# A nanobody against a Haloarculaceae DUF4397 domain-containing protein

Target sequence: MADSTLLRIGHCCPDAPNVDVSVDGTTRFEEVEYATLSDYATVDSGDHEVAIAPAGSVATVVETTVTLSPDAAYTVLATGLITDIEATALRDDSSEIPPNVAHVRLVHTSPDAPSISLDVGETSSVAEAVDFREASEYRPVEAGTYDLSFRPTDRGRVDFELDGITFDGGTAYSAIALGQLEAGTFAAVVEADAVELVAPEE

Starting nanobody, numbered sequentially along the chain: QVQLVESGGGLVQSGDSLRLSCTASGRTPVIPKMGWYRQAPGKRRELVADITIGGYTKYADSVKGRFTISRDNTKDTVYLQMNSLKPEDTAVYYCNAREVSYKRDYWGKGTQVTVSS

All structures and binding changes here are a computational model's predictions, not measurements.

## CDR2 and CDR3

The first candidate carries I53L/G54A, and predicted binding is much stronger. In CDR2, Ile53 lies against the target's Tyr34 and Thr185, whereas leucine keeps only Thr185. Gly54 just grazes target Pro14, but alanine packs against Asp15, and the nanobody's Tyr56 gains a hydrogen bond to that aspartate's backbone. The added methyl may help seat the loop, though the two substitutions cannot be separated. This becomes the reference, the design that new candidates are built on and compared with.

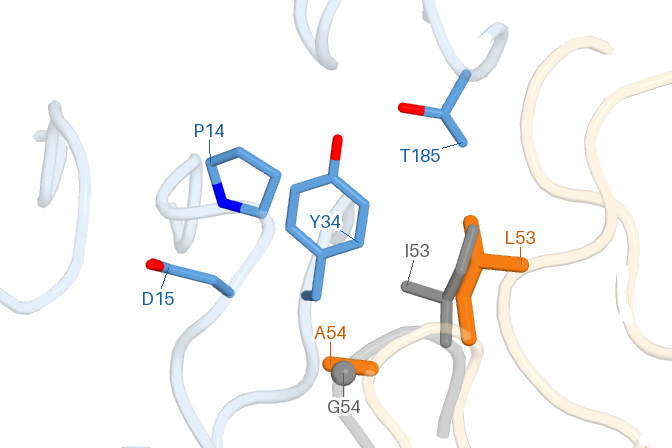
I53L/G54A beside target Pro14, Asp15, Tyr34 and Thr185, with old side chains gray, new ones orange and target residues blue. The close-ups each come from a single predicted structure, whose polar contacts are dashed; some don't hold up in repeat predictions, and the text doesn't count them.

S101F/Y102R, in CDR3, makes predicted binding much weaker. In the reference, Ser101 hydrogen-bonds to the target's backbone at Ala188, while Tyr102 bonds to it at Asp163 and rests on Leu162 and Ile165. The candidate cannot be placed reliably. Phenylalanine may crowd the serine's site, and arginine's charge seems ill suited to the two aliphatic side chains.

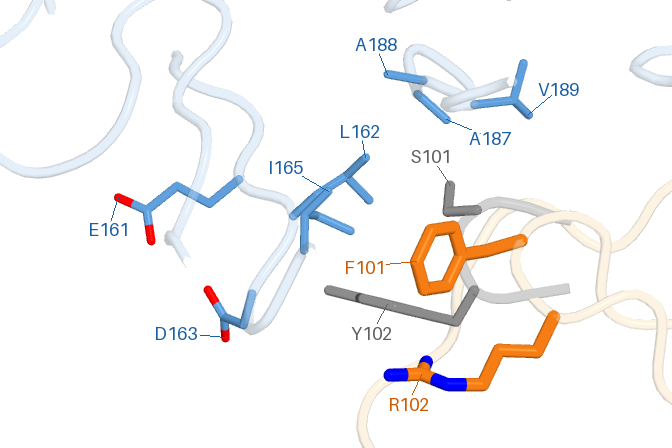
S101F/Y102R with target Leu162, Asp163, Ile165 and Ala188.

With R27Y/A54R/Y56V/Y102H, predicted binding falls sharply and no dependable pose emerges. Arg27 has no lasting contact to lose. The other substitutions put a long, charged side chain next to target Asp15, remove the ring lying on Ala16 and Pro17, and shrink the one on Leu162 and Ile165. Any of these could be responsible.

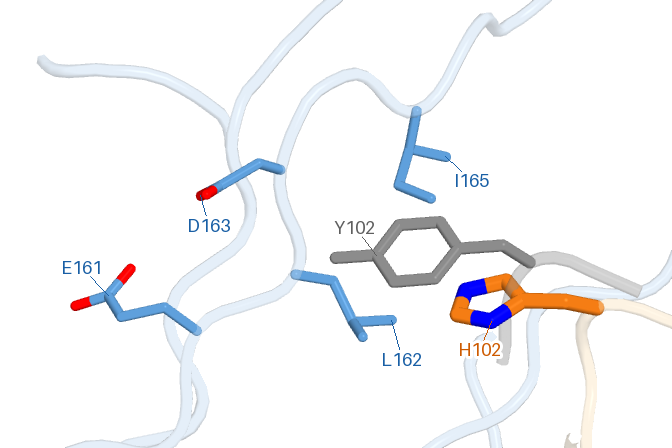
Y102H, laid onto the reference pose, near target Leu162, Asp163 and Ile165.

L53I/V100S also gives far weaker predicted binding, with the nanobody's position uncertain. Isoleucine at 53 is compatible with the starting complex, so suspicion leans toward the serine. Val100 sits against the target's Ala35 and Val189, nonpolar partners that offer a hydroxyl little.

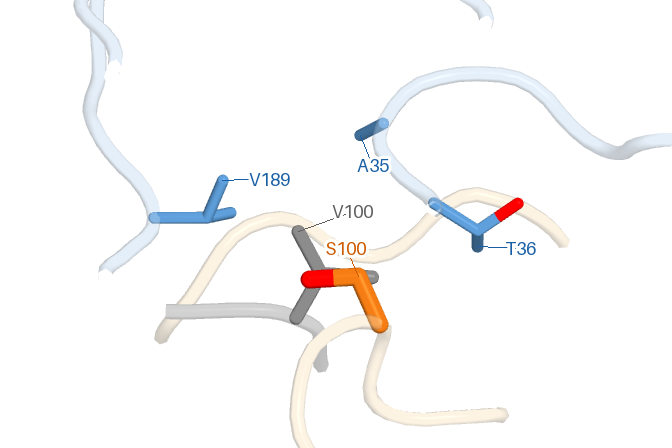
V100S among target Ala35, Thr36 and Val189.

## Around the target's Glu33

For L53Y/R98Q, predicted binding is much weaker and the model settles on no clear complex. Leu53's contact with target Thr185 would have to accommodate a larger ring, and neutral glutamine cannot reproduce Arg98's salt bridge to target Glu33.

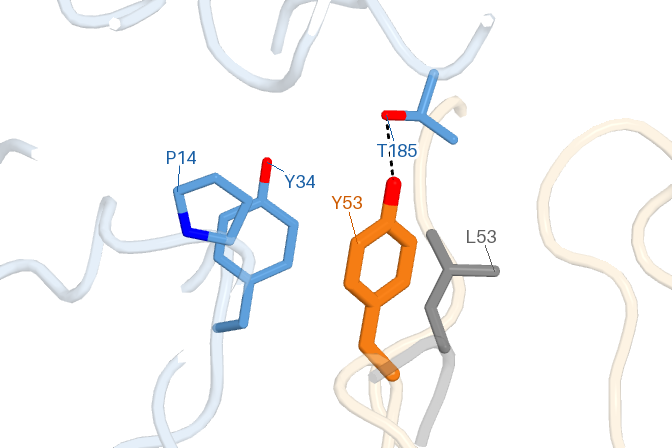
L53Y near target Pro14, Tyr34 and Thr185.

K33N/L53I/R98M/Y102H weakens predicted binding. The nanobody's Lys33 and Arg98 both form salt bridges with the target's Glu33; now Asn33 offers only a hydrogen bond, and Met98 merely brushes target Thr36. Ile53 still reaches Thr185. His102 preserves the bond to the target's Asp163 backbone but leaves Leu162 and Ile165. Lost charge pairing and lost nonpolar packing probably both matter.

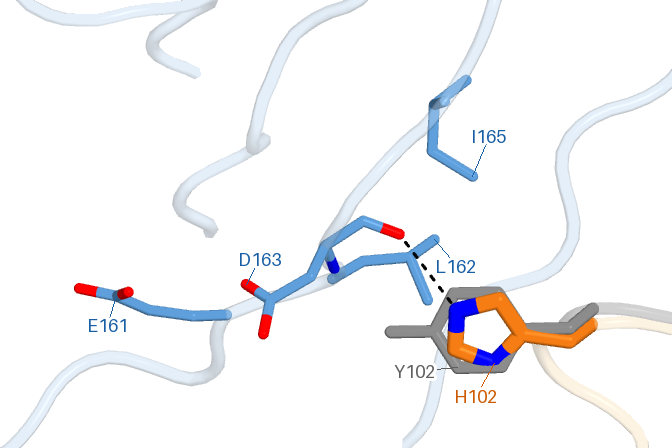
Y102H beside target Leu162, Asp163 and Ile165.

Predicted binding is also weaker for Y56H/R98Y. Histidine still lies on target Ala16 and Pro17 but lacks tyrosine's hydrogen bond to the Asp15 backbone. Tyr98 gives up the bridge to Glu33 and finds no regular partner. Each ring thus drops a polar interaction without replacing it.

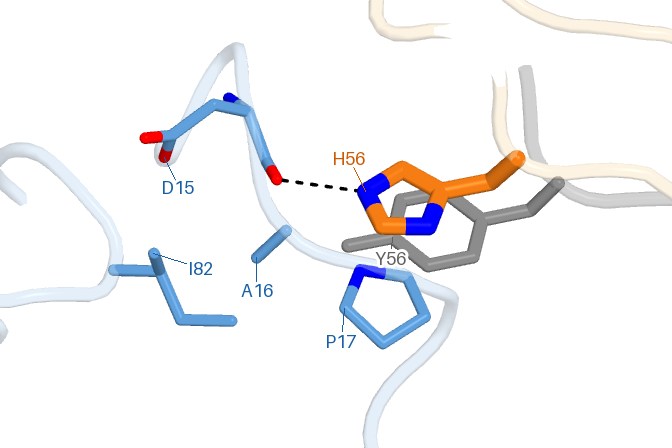
Y56H against target Asp15, Ala16 and Pro17.

## CDR1 and the target's strands

V30N/Y56M/R98L/S101H brings a large drop in predicted binding. With no trustworthy pose, only the old contacts can guide us: Val30 on target Thr185 and Ala187, Tyr56 on the Asp15 loop, Arg98 with Glu33, and Ser101 with Ala188. All four residues change size or polarity, so none can be singled out.

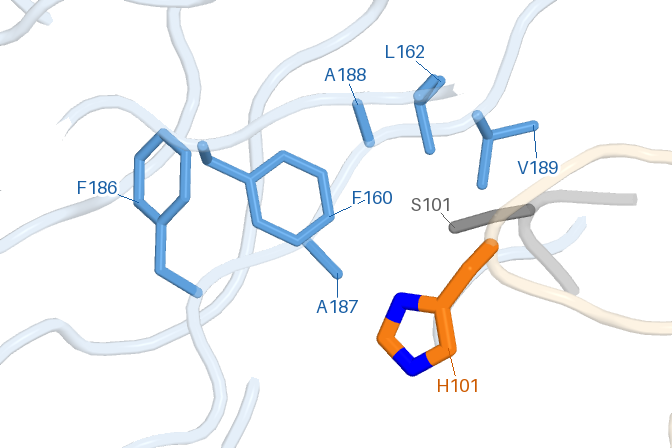
S101H near target Phe160, Leu162 and Ala188.

R27K/T28I/P29G/V100I strengthens predicted binding. The three CDR1 positions make no persistent target contact before or after. Val100 touches target Ala35 and Val189, while the larger isoleucine touches Ala35, Leu178 and Ala187. Better filling of this nonpolar patch could outweigh the loss of a hydrogen bond from the nanobody's Lys103 to the Val190 backbone, although a change in CDR1 flexibility might contribute too. All four substitutions enter the reference.

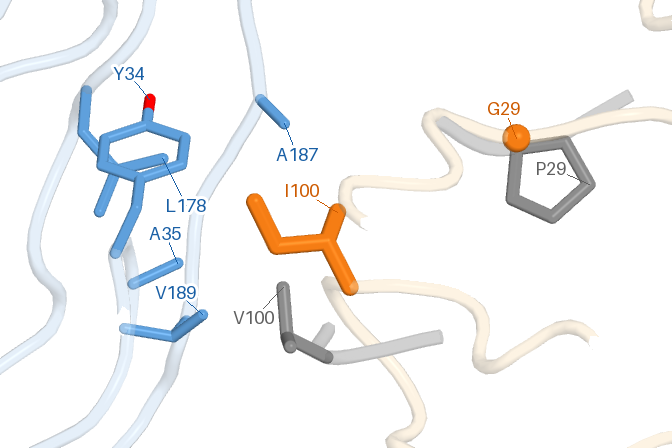
V100I and P29G with target Ala35, Leu178, Ala187 and Val189.

## The target's Asp15 loop and Asp163 strand

A54Y/Y56E leaves predicted binding far weaker than the updated reference, and the placement unresolved. Tyrosine may not fit where Ala54 meets target Asp15. Glutamate, meanwhile, removes the ring from Ala16 and Pro17 and would bring negative charge near that aspartate.

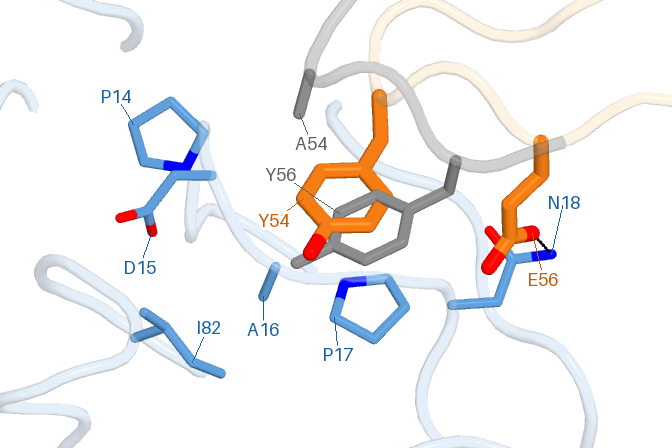
A54Y/Y56E along target Pro14, Asp15, Ala16 and Pro17.

With R98H/Y102K, predicted binding weakens. Arg98 only skims target Glu33 in this reference, and histidine has no consistent contact. Lys102 loses Tyr102's packing on Leu162 and Ile165 and its bond to the Asp163 backbone, probably the greater cost, even though Ile100 picks up target Val189. A nearby aspartate does not guarantee a lysine a salt bridge.

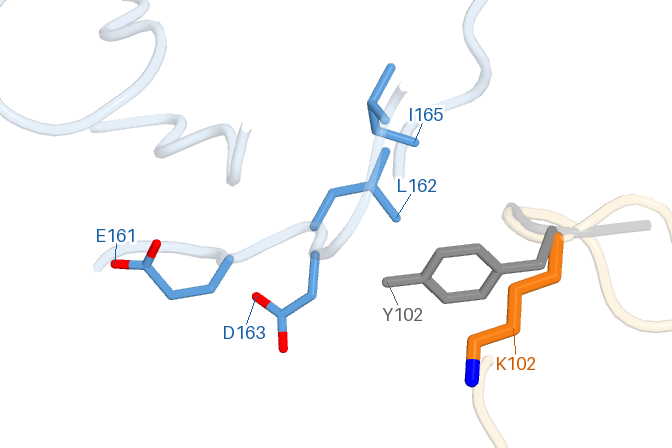
Y102K beside target Leu162, Asp163 and Ile165.

Much weaker predicted binding follows A54F/S101L, again without a credible pose. Both substitutions enlarge small residues lying close to the target, Ala54 at Asp15 and Ser101 at the Ala188 backbone. Crowding is a reasonable guess at either site.

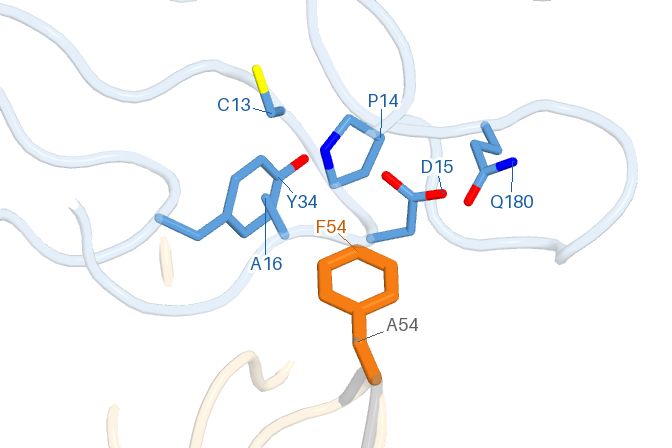
A54F, laid onto the reference pose, near target Pro14, Asp15 and Tyr34.

K33Y/Y56S/Y102L/K103N greatly weakens predicted binding, and the model cannot position the nanobody with confidence. Gone are the lysines that pair with target Glu33 and Glu191, along with both tyrosines that combine packing with backbone hydrogen bonds. The losses span too much of the interface to apportion.

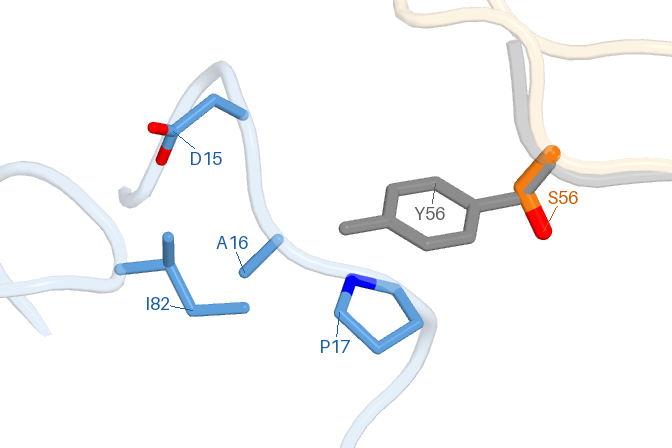
Y56S, laid onto the reference pose, by target Asp15, Ala16 and Pro17.

## The loops around the target's Ala187 and Phe160

Under G29F/V30I, predicted binding is weaker. Phe29, like the glycine, has no stable target contact, and Ile30 keeps valine's partners, Thr185 and Ala187. Elsewhere, Lys27 gains a salt bridge to target Asp163, and Ile100 trades Ala187 for Val189. These contacts do not explain the decline.

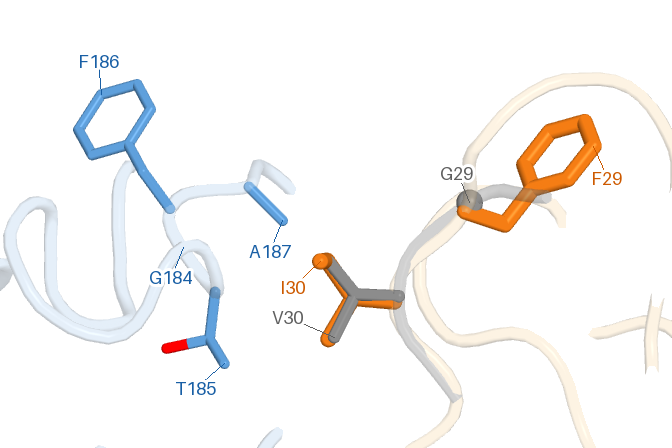
G29F/V30I near target Thr185, Phe186 and Ala187.

L53M/Y56R/I100G/S101A yields much weaker predicted binding and no convincing complex. Glycine removes the side chain that covers target Ala35, Leu178 and Ala187, and alanine removes the hydroxyl near Ala188. CDR2 also changes where it meets Thr185 and the Asp15 loop, so the cause may well be shared.

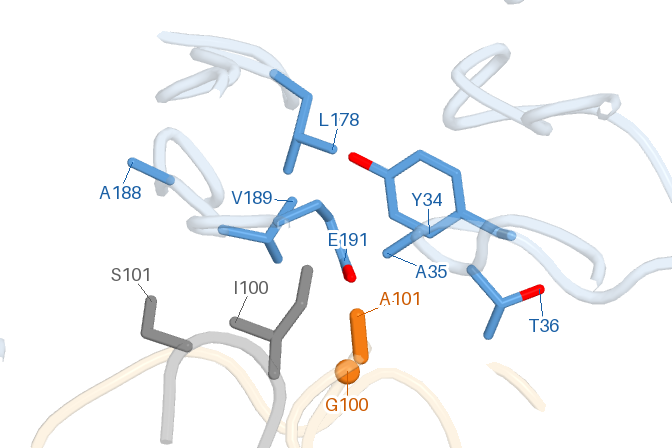
I100G/S101A, laid onto the reference pose, with target Ala35, Leu178 and Ala188.

T52S/E99D makes predicted binding stronger. Neither position holds a steady target contact, before or after losing one carbon, yet the pose shifts. Lys27 now packs against target Asp163 and forms a salt bridge with it, Val30 moves from Thr185 and Ala187 to Ala35, and Ile100 leaves Ala35. The effect appears indirect, perhaps through how the loops sit. The reference takes on both substitutions.

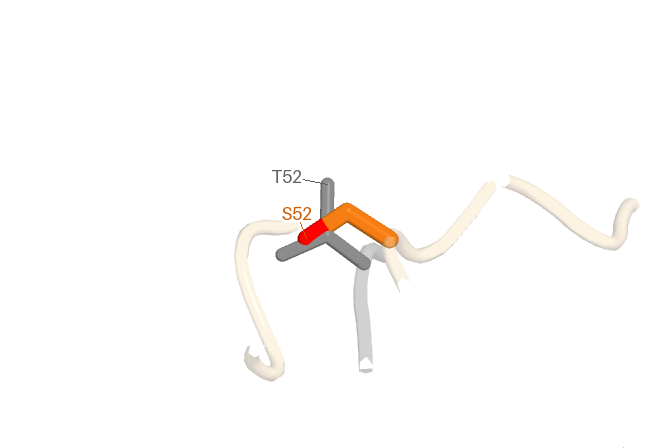
T52S, with no target residue close enough to draw.

G29S/Y102W is predicted to bind much more weakly. Ser29 packs on target Phe160, which glycine scarcely reaches. Tryptophan, however, keeps only the packing on Asp163, losing Leu162, Ile165 and the backbone hydrogen bond. The pose moves again: Val30 leaves Ala35 for Thr185 and Ala187, Ile100 regains Ala35, and Pro32 and Leu53 part from target Glu33 and Tyr34 respectively. A poorly fitting indole is a plausible cause, though the serine is not tested alone.

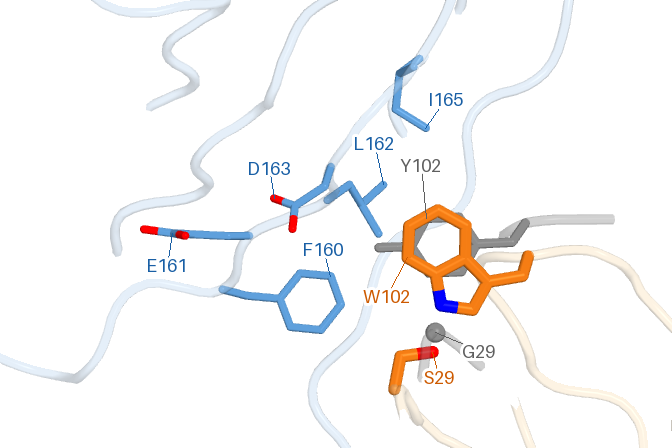
G29S/Y102W with target Phe160, Leu162, Asp163 and Ile165.

## What this target wants

The best design is the T52S/E99D candidate, which differs from the start by R27K/T28I/P29G/T52S/I53L/G54A/E99D/V100I. Its predicted binding is much stronger than the starting nanobody's, and its interface is modelled with confidence.

Final sequence: QVQLVESGGGLVQSGDSLRLSCTASGKIGVIPKMGWYRQAPGKRRELVADISLAGYTKYADSVKGRFTISRDNTKDTVYLQMNSLKPEDTAVYYCNARDISYKRDYWGKGTQVTVSS

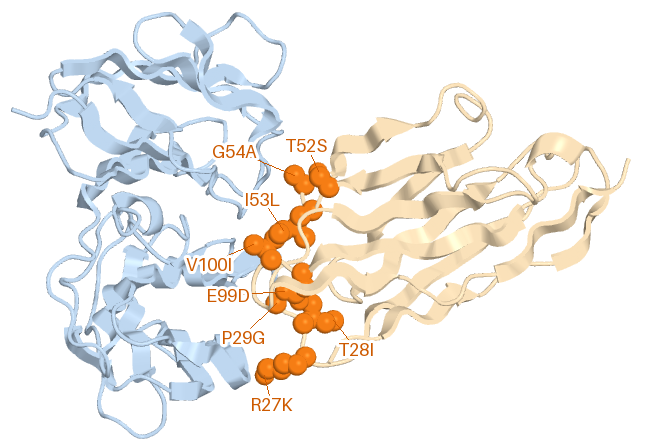
The final complex, with the target pale blue, the nanobody pale orange and side chains that differ from the start as orange spheres.

The predictions favor tyrosine at nanobody positions 56 and 102, each combining packing with a hydrogen bond to the target's backbone. Tyr56 covers Ala16 and Pro17 and bonds to Asp15; Tyr102 covers Leu162 and Ile165 and bonds to Asp163. Every candidate replacing either has weaker predicted binding, though always alongside other substitutions.

They also favor aliphatic side chains on the nanobody: in the final complex, Val30 meets target Ala35 and Val189, Leu53 meets Tyr34 and Thr185, and Ile100 meets Thr36 and Val189, with Pro32 adding packing on Glu33 and Tyr34. Small residues suit positions 54 and 101, with alanine against target Asp15 and serine bonding to the Ala188 backbone.

Positive charges complement the target's acids: nanobody Lys33 and Arg98 pair with Glu33, Lys27 with Asp163, and Lys103 with Glu191 while also bonding to the Val190 backbone. As far as these combined substitutions show, the predictions argue against removing those salt bridges, adding bulk at 54 or 101, shrinking the side chain at 100, or exchanging either tyrosine, even for another aromatic.